Scientist: The target is pheromone-binding protein Gp-9 from Solenopsis daguerrei: SRDSAKKIGSQYDNYETCLTEHGLTEDDVFSIGEVSSGQHKTNHEDTELHKNGCVMQCLLEKDGLMSGADYDEEKMREDYIKETGAQPGDQRIEALNACMQETKDMEDKCDKSLVLVACVLAAEAILADSSEAA

The starting design is a 91-residue minibinder: GKSRMKVVPEKLQQLAEIANPEQQEQIENIASMAFRFGNLNHEEAQEVVSDAAGILENGDDPEAAERAREIEEEGFEELEEAEEEAEAAAQ

How does it sit?

Colleague: Its first two helices lie against the target's I8, Q11 and Y12. Binder R36 forms salt bridges with target D63 and D79, and the following loop reaches the target's V29 to I32, V117 and L121. All structures and effects of sequence changes here are computed, not measured.

Scientist: Will the target be bound less tightly after K to E at position 6?

Colleague: No, about equally tightly, the prediction says. K6, in the first helix, rests against target Y12, which glutamate only grazes. That contact seems dispensable, and the starting design remains the running best.

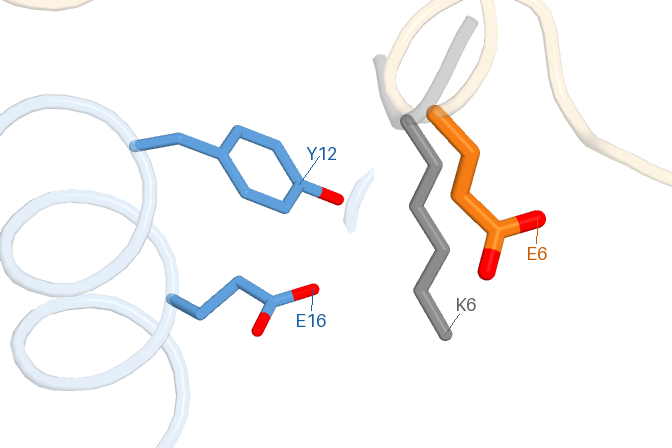
K to E at position 6 near target Y12 and E16, with the old side chain gray, the new one orange and target residues blue. Dashes in these pictures mark polar contacts in a single prediction; the description keeps to bonds found in a majority of the models.

Scientist: Evaluate a mutant with P to I at position 9, F to Y at 35 and E to R at 44.

Colleague: It probably matches the running best, which stays. I9 adds target I8 to its contact with Y12, and Y35, in the second helix, adds target Y15 to Q11. In the third helix, R44 loses glutamate's hydrogen bond to the target's G33 backbone. Gains and losses may cancel.

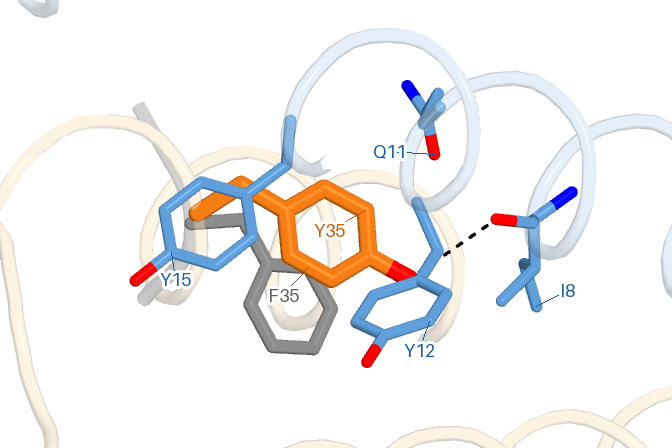
F to Y at position 35, with target I8, Q11, Y12 and Y15.

Scientist: Does binding survive D to S at position 51 intact?

Colleague: Yes, it is predicted to, without improving. Neither side chain makes steady contact with the target from this spot in the third helix.

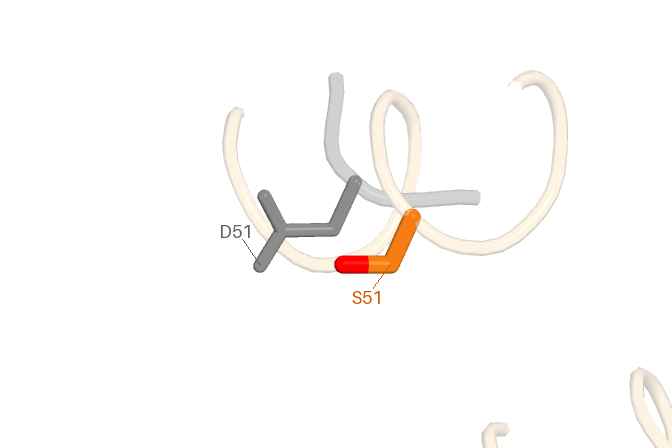
D to S at position 51, with no target residue close enough to draw.

Scientist: Do M to P at position 5, R to S at 36 and N to H at 39 weaken or strengthen the grip?

Colleague: They weaken the modelled grip. Proline gives up the first helix's packing on target Y15 and E26, and serine is too short and uncharged to replace R36's salt bridges. In the loop, H39 loses hydrogen bonds to target Y15, F30 and I32. Any of these could be responsible.

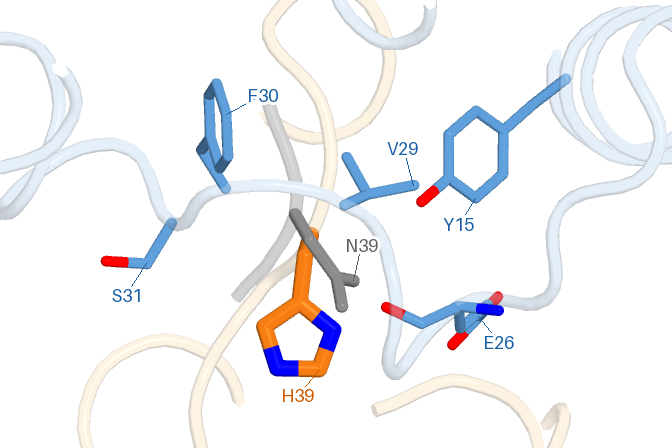
N to H at position 39, with target Y15, E26, V29, F30 and S31.

Scientist: Do S to T at position 3, A to L at 16 and F to L at 35 improve or spoil binding?

Colleague: They are predicted to spoil it badly. Beforehand, S3, near the binder's start, hydrogen-bonds to target E26, A16 in the first helix brushes target S4, A5 and I8, and F35 lies on target Q11. The mutant cannot be placed reliably, so its contacts offer no explanation.

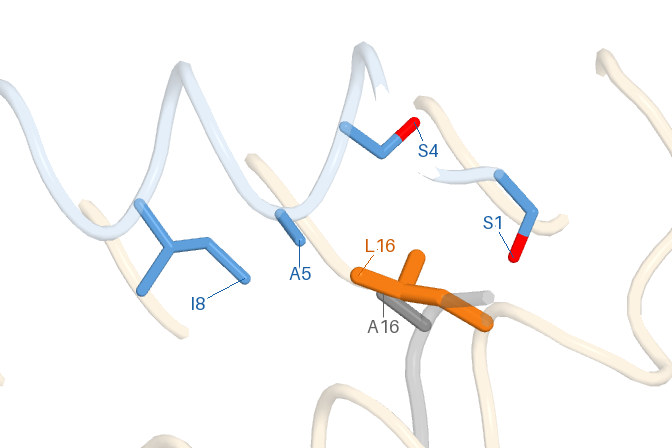
A to L at position 16, with target S1, S4, A5 and I8.

Scientist: Is it true that L to F at position 12, I to L at 27 and E to M at 28 leave binding unaffected?

Colleague: No, predicted binding drops. F12 keeps the first helix's contact with target I8, while L27 in the second loses a faint one. M28 lies against target K7 and I8 but lacks glutamate's hydrogen bond to S4. Their effects cannot be separated here.

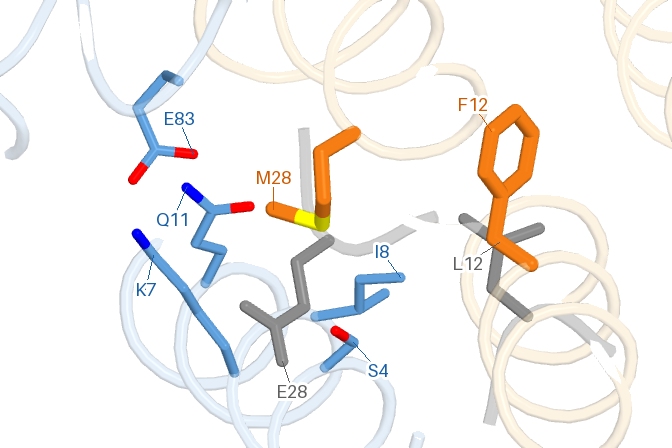
E to M at position 28 and L to F at 12, with target S4, K7, I8, Q11 and E83.

Scientist: Will the target be bound less tightly after E to L at position 28 alone?

Colleague: Yes, less tightly in the model. Leucine touches target K7 but cannot hydrogen-bond to S4. A polar, acidic side chain seems better suited to this serine and lysine than a greasy one.

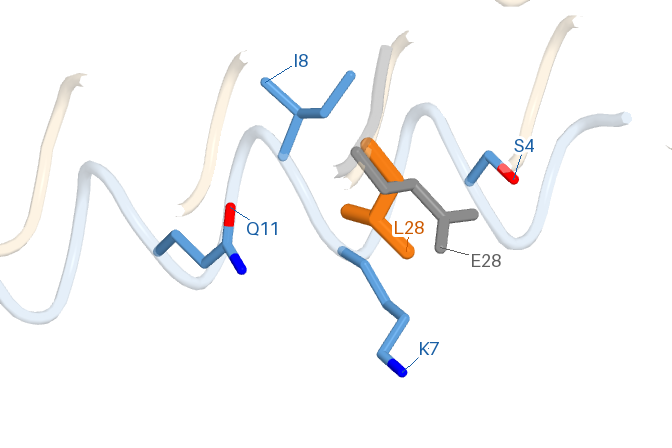
E to L at position 28, with target S4, K7, I8 and Q11.

Scientist: Evaluate M to Y at position 5, E to K at 28 and E to D at 44.

Colleague: This mutant probably falls far below the running best. The original residues contact target Y15 and E26, S4, and G33, respectively, but no trustworthy arrangement emerges for the mutant. K28 might repel target K7, though no substitution can be singled out.

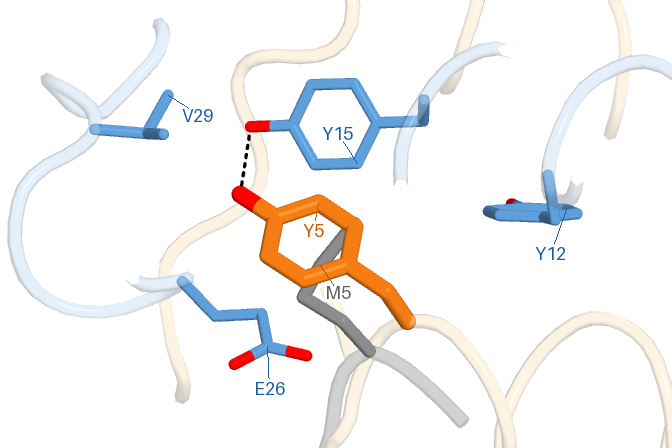
M to Y at position 5, with target Y12, Y15, E26 and V29.

Scientist: Does binding survive P to K at position 9, S to G at 32 and N to F at 39?

Colleague: Yes, and predicted binding improves greatly, making this the running best. K9 keeps target Y12 and adds G9, while G32, in the second helix, gives up a hydrogen bond to target E83. F39 trades several hydrogen bonds for packing on target V29, F30, S31 and M56, keeping its backbone bond to I32. Binder R4 also gains a salt bridge to target E26. An aromatic ring plausibly suits that largely hydrophobic patch, but the credit belongs to the trio.

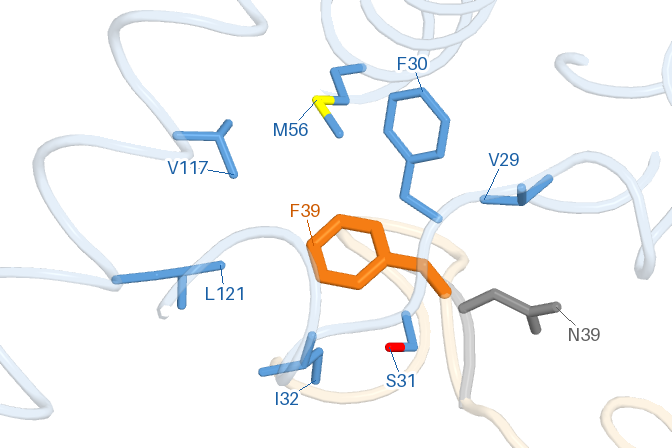
N to F at position 39, with target V29, F30, S31, I32, M56, V117 and L121.

Scientist: Does A to E at position 16 weaken or strengthen the grip?

Colleague: It weakens the predicted grip. Alanine has a backbone hydrogen bond to target S1. Glutamate instead contacts target S4, A5 and I8, while binder L12, Q13 and Q24 lose their packing on those same residues. The larger side chain probably crowds its neighbors.

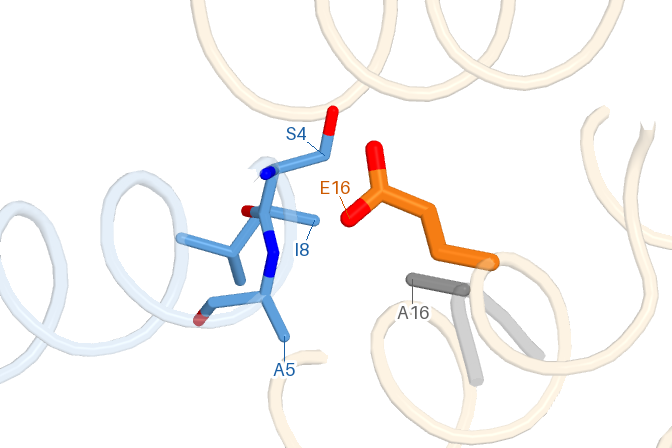
A to E at position 16, with target S4, A5 and I8.

Scientist: Does L to R at position 40 tend to improve or spoil binding?

Colleague: It is expected to improve it, and joins the running best. Both side chains lie against target I32 from the loop, so the local contact doesn't explain the gain. Elsewhere, binder E28 picks up packing on target K7, and F35 on Y15, perhaps through better seating.

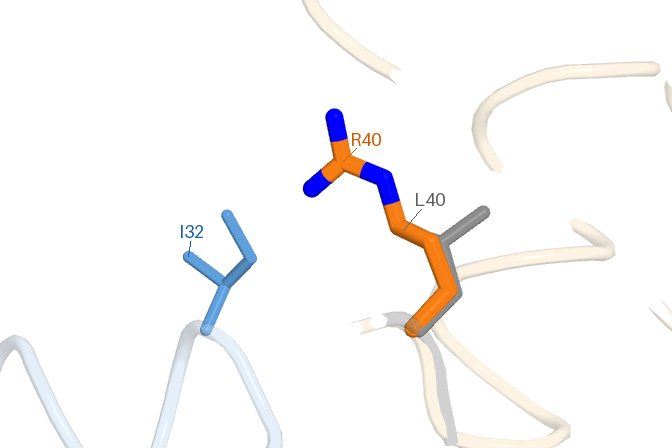
L to R at position 40, with target I32.

Scientist: Is it true that K to S at position 6 leaves binding unaffected?

Colleague: Yes, essentially unaffected in the prediction, so K6 stays. Serine still touches target Y12, suggesting that lysine's length and charge are unnecessary.

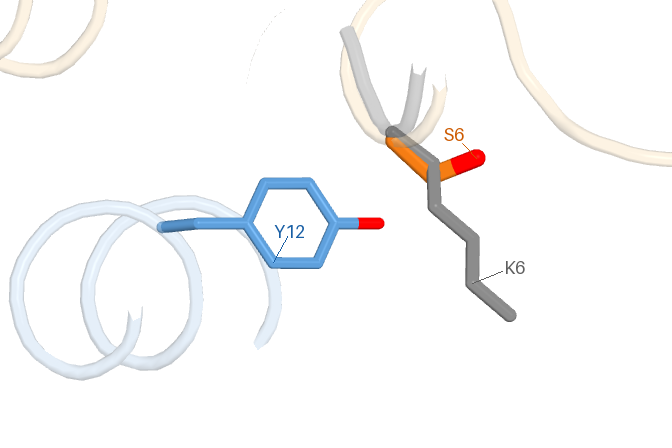
K to S at position 6, with target Y12.

Scientist: Will the target be bound less tightly after S to R at position 3?

Colleague: No, the computed grip is about the same, and S3 stays. Arginine loses the hydrogen bond to target E26 and hardly reaches it despite their opposite charges. That bond appears to matter little.

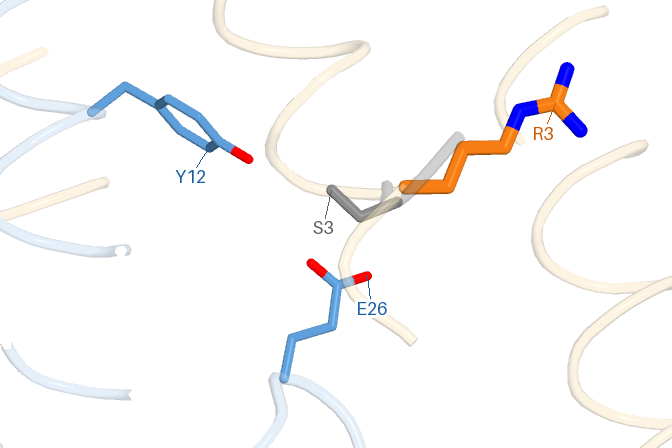
S to R at position 3, with target Y12 and E26.

Scientist: Evaluate K to E at position 6 on the present running best.

Colleague: It probably matches it, and is not kept. This time glutamate maintains the packing on target Y12. Positive, neutral and negative side chains all seem acceptable here.

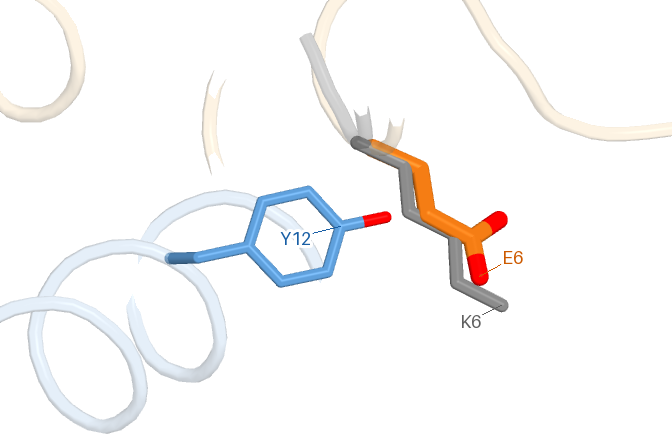
K to E at position 6, with target Y12.

Scientist: Does binding survive E to Y at position 28 intact?

Colleague: No, it is predicted to weaken. Glutamate now has a salt bridge to target K7 as well as its hydrogen bond to S4. Tyrosine lies against target K7 and Q11 but makes neither bond, and packing apparently cannot compensate.

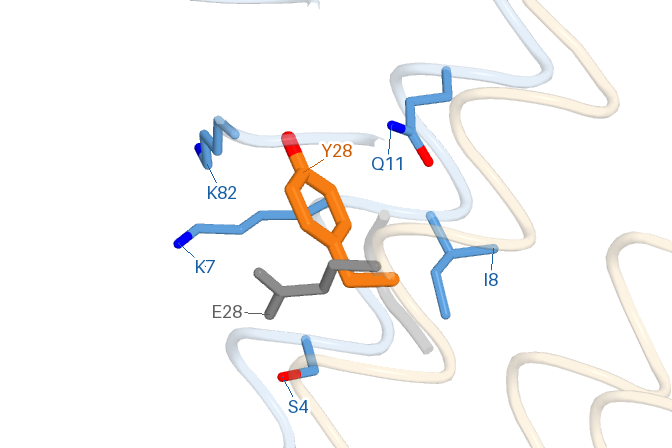
E to Y at position 28, with target S4, K7, I8, Q11 and K82.

Scientist: Does Q to E at position 24 weaken or strengthen the grip?

Colleague: Neither, the modelled grip is essentially unchanged, so Q24 stays. Glutamate keeps the second helix's contact with target S4 and adds hydrogen bonds to S1. Bonds to a chain end, often mobile and exposed to water, may be worth little.

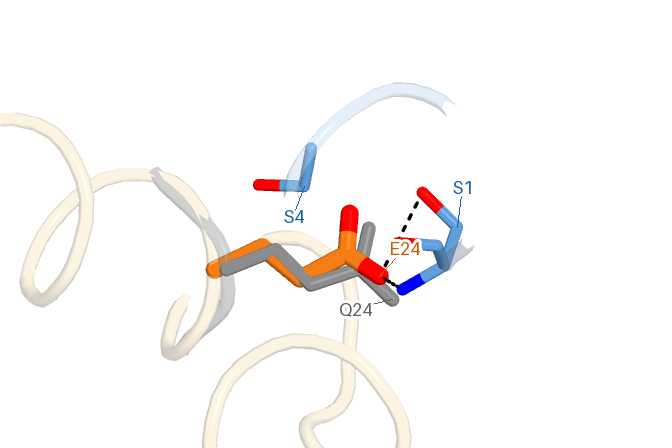
Q to E at position 24, with target S1 and S4.

Scientist: Does F to L at position 35 alone improve or spoil binding?

Colleague: It tends to spoil predicted binding. Leucine touches the same target residues, Q11, Y12 and Y15, although binder E28 loses its packing on target K7. A broad ring probably fits those tyrosines better, consistent with the tolerated mutant containing Y35.

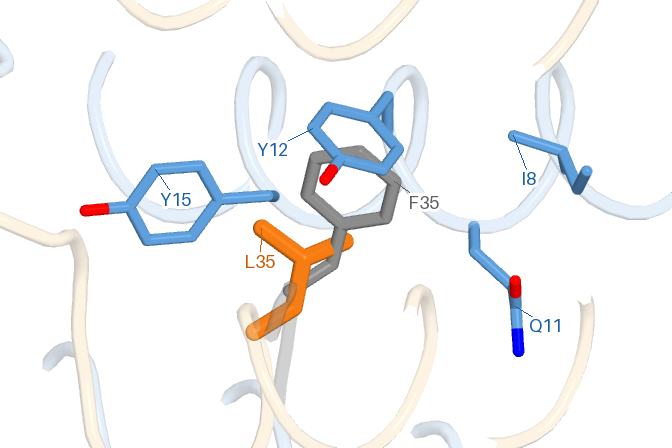
F to L at position 35, with target I8, Q11, Y12 and Y15.

Scientist: Is it true that A to G at position 31 leaves binding unaffected?

Colleague: No, computed binding rises, and this becomes the running best. Alanine, in the second helix, packs against target I8, whereas glycine merely skims Q11. Binder A16 regains its backbone bond to target S1. Removing the methyl group may let the helices settle together, but the contacts don't establish that.

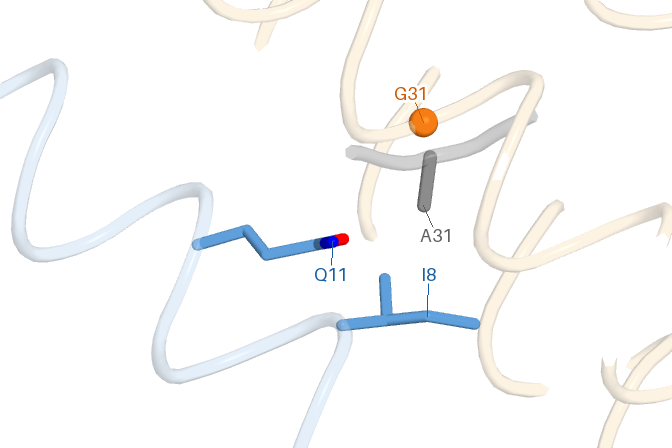
A to G at position 31, with target I8 and Q11.

Scientist: Will the target be bound less tightly after A to L at position 19?

Colleague: Yes, less tightly by prediction. From the loop after the first helix, either residue scarcely touches target S1. Binder Q24 loses its packing on target S4, while A16 and I27 gain contacts, so the cause is unclear.

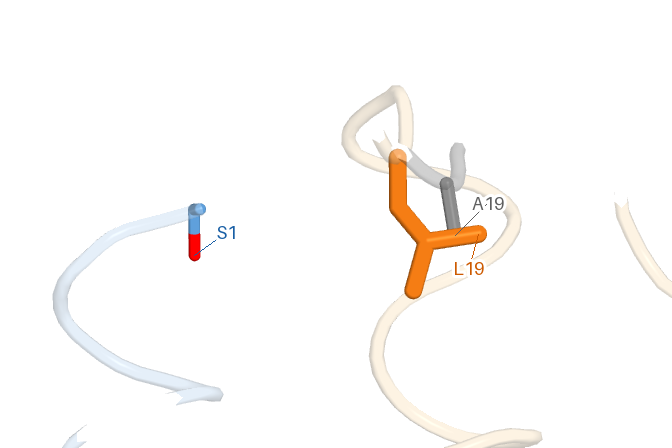
A to L at position 19, with target S1.

Scientist: Which design is best overall?

Colleague: The one carrying K9, G31, G32, F39 and R40, predicted to bind far better than the start: GKSRMKVVKEKLQQLAEIANPEQQEQIENIGGMAFRFGFRNHEEAQEVVSDAAGILENGDDPEAAERAREIEEEGFEELEEAEEEAEAAAQ

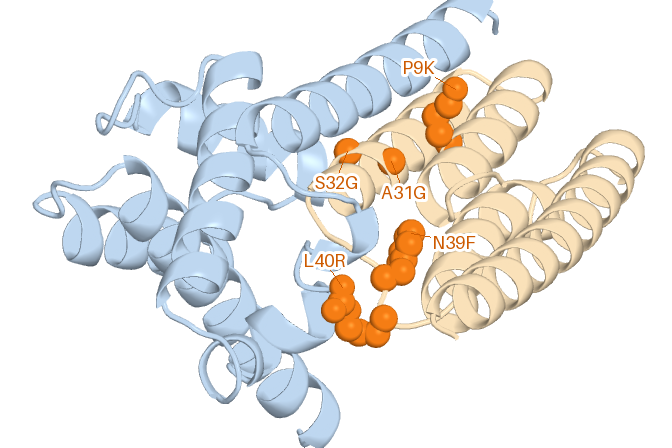
The final complex, with the target pale blue, the binder pale orange and side chains that differ from the start as orange spheres.

Scientist: What does this target want from a binder?

Colleague: The predictions favor an aromatic residue at binder position 35 against target I8, Q11, Y12 and Y15, and glutamate at 28 beside target S4 and K7. They favor glycine over alanine at 31, arginine over leucine at 40, and K9, G32 and F39 as a set.

In the final model, binder F37 rather than F39 covers target S31, I32 and M56, along with V117 and L121, so the loop's exact placement is less certain than its use of an aromatic ring there. Binder M5 lies on the target's tyrosines, and R4 and R36 pair with its acidic residues, though none of these is varied alone. Binder positions 3, 6, 24 and 51 tolerate the substitutions tried. The predictions argue against extra bulk at 16 or 19, leucine at 35, and trading E28's polar bonds for hydrophobic packing.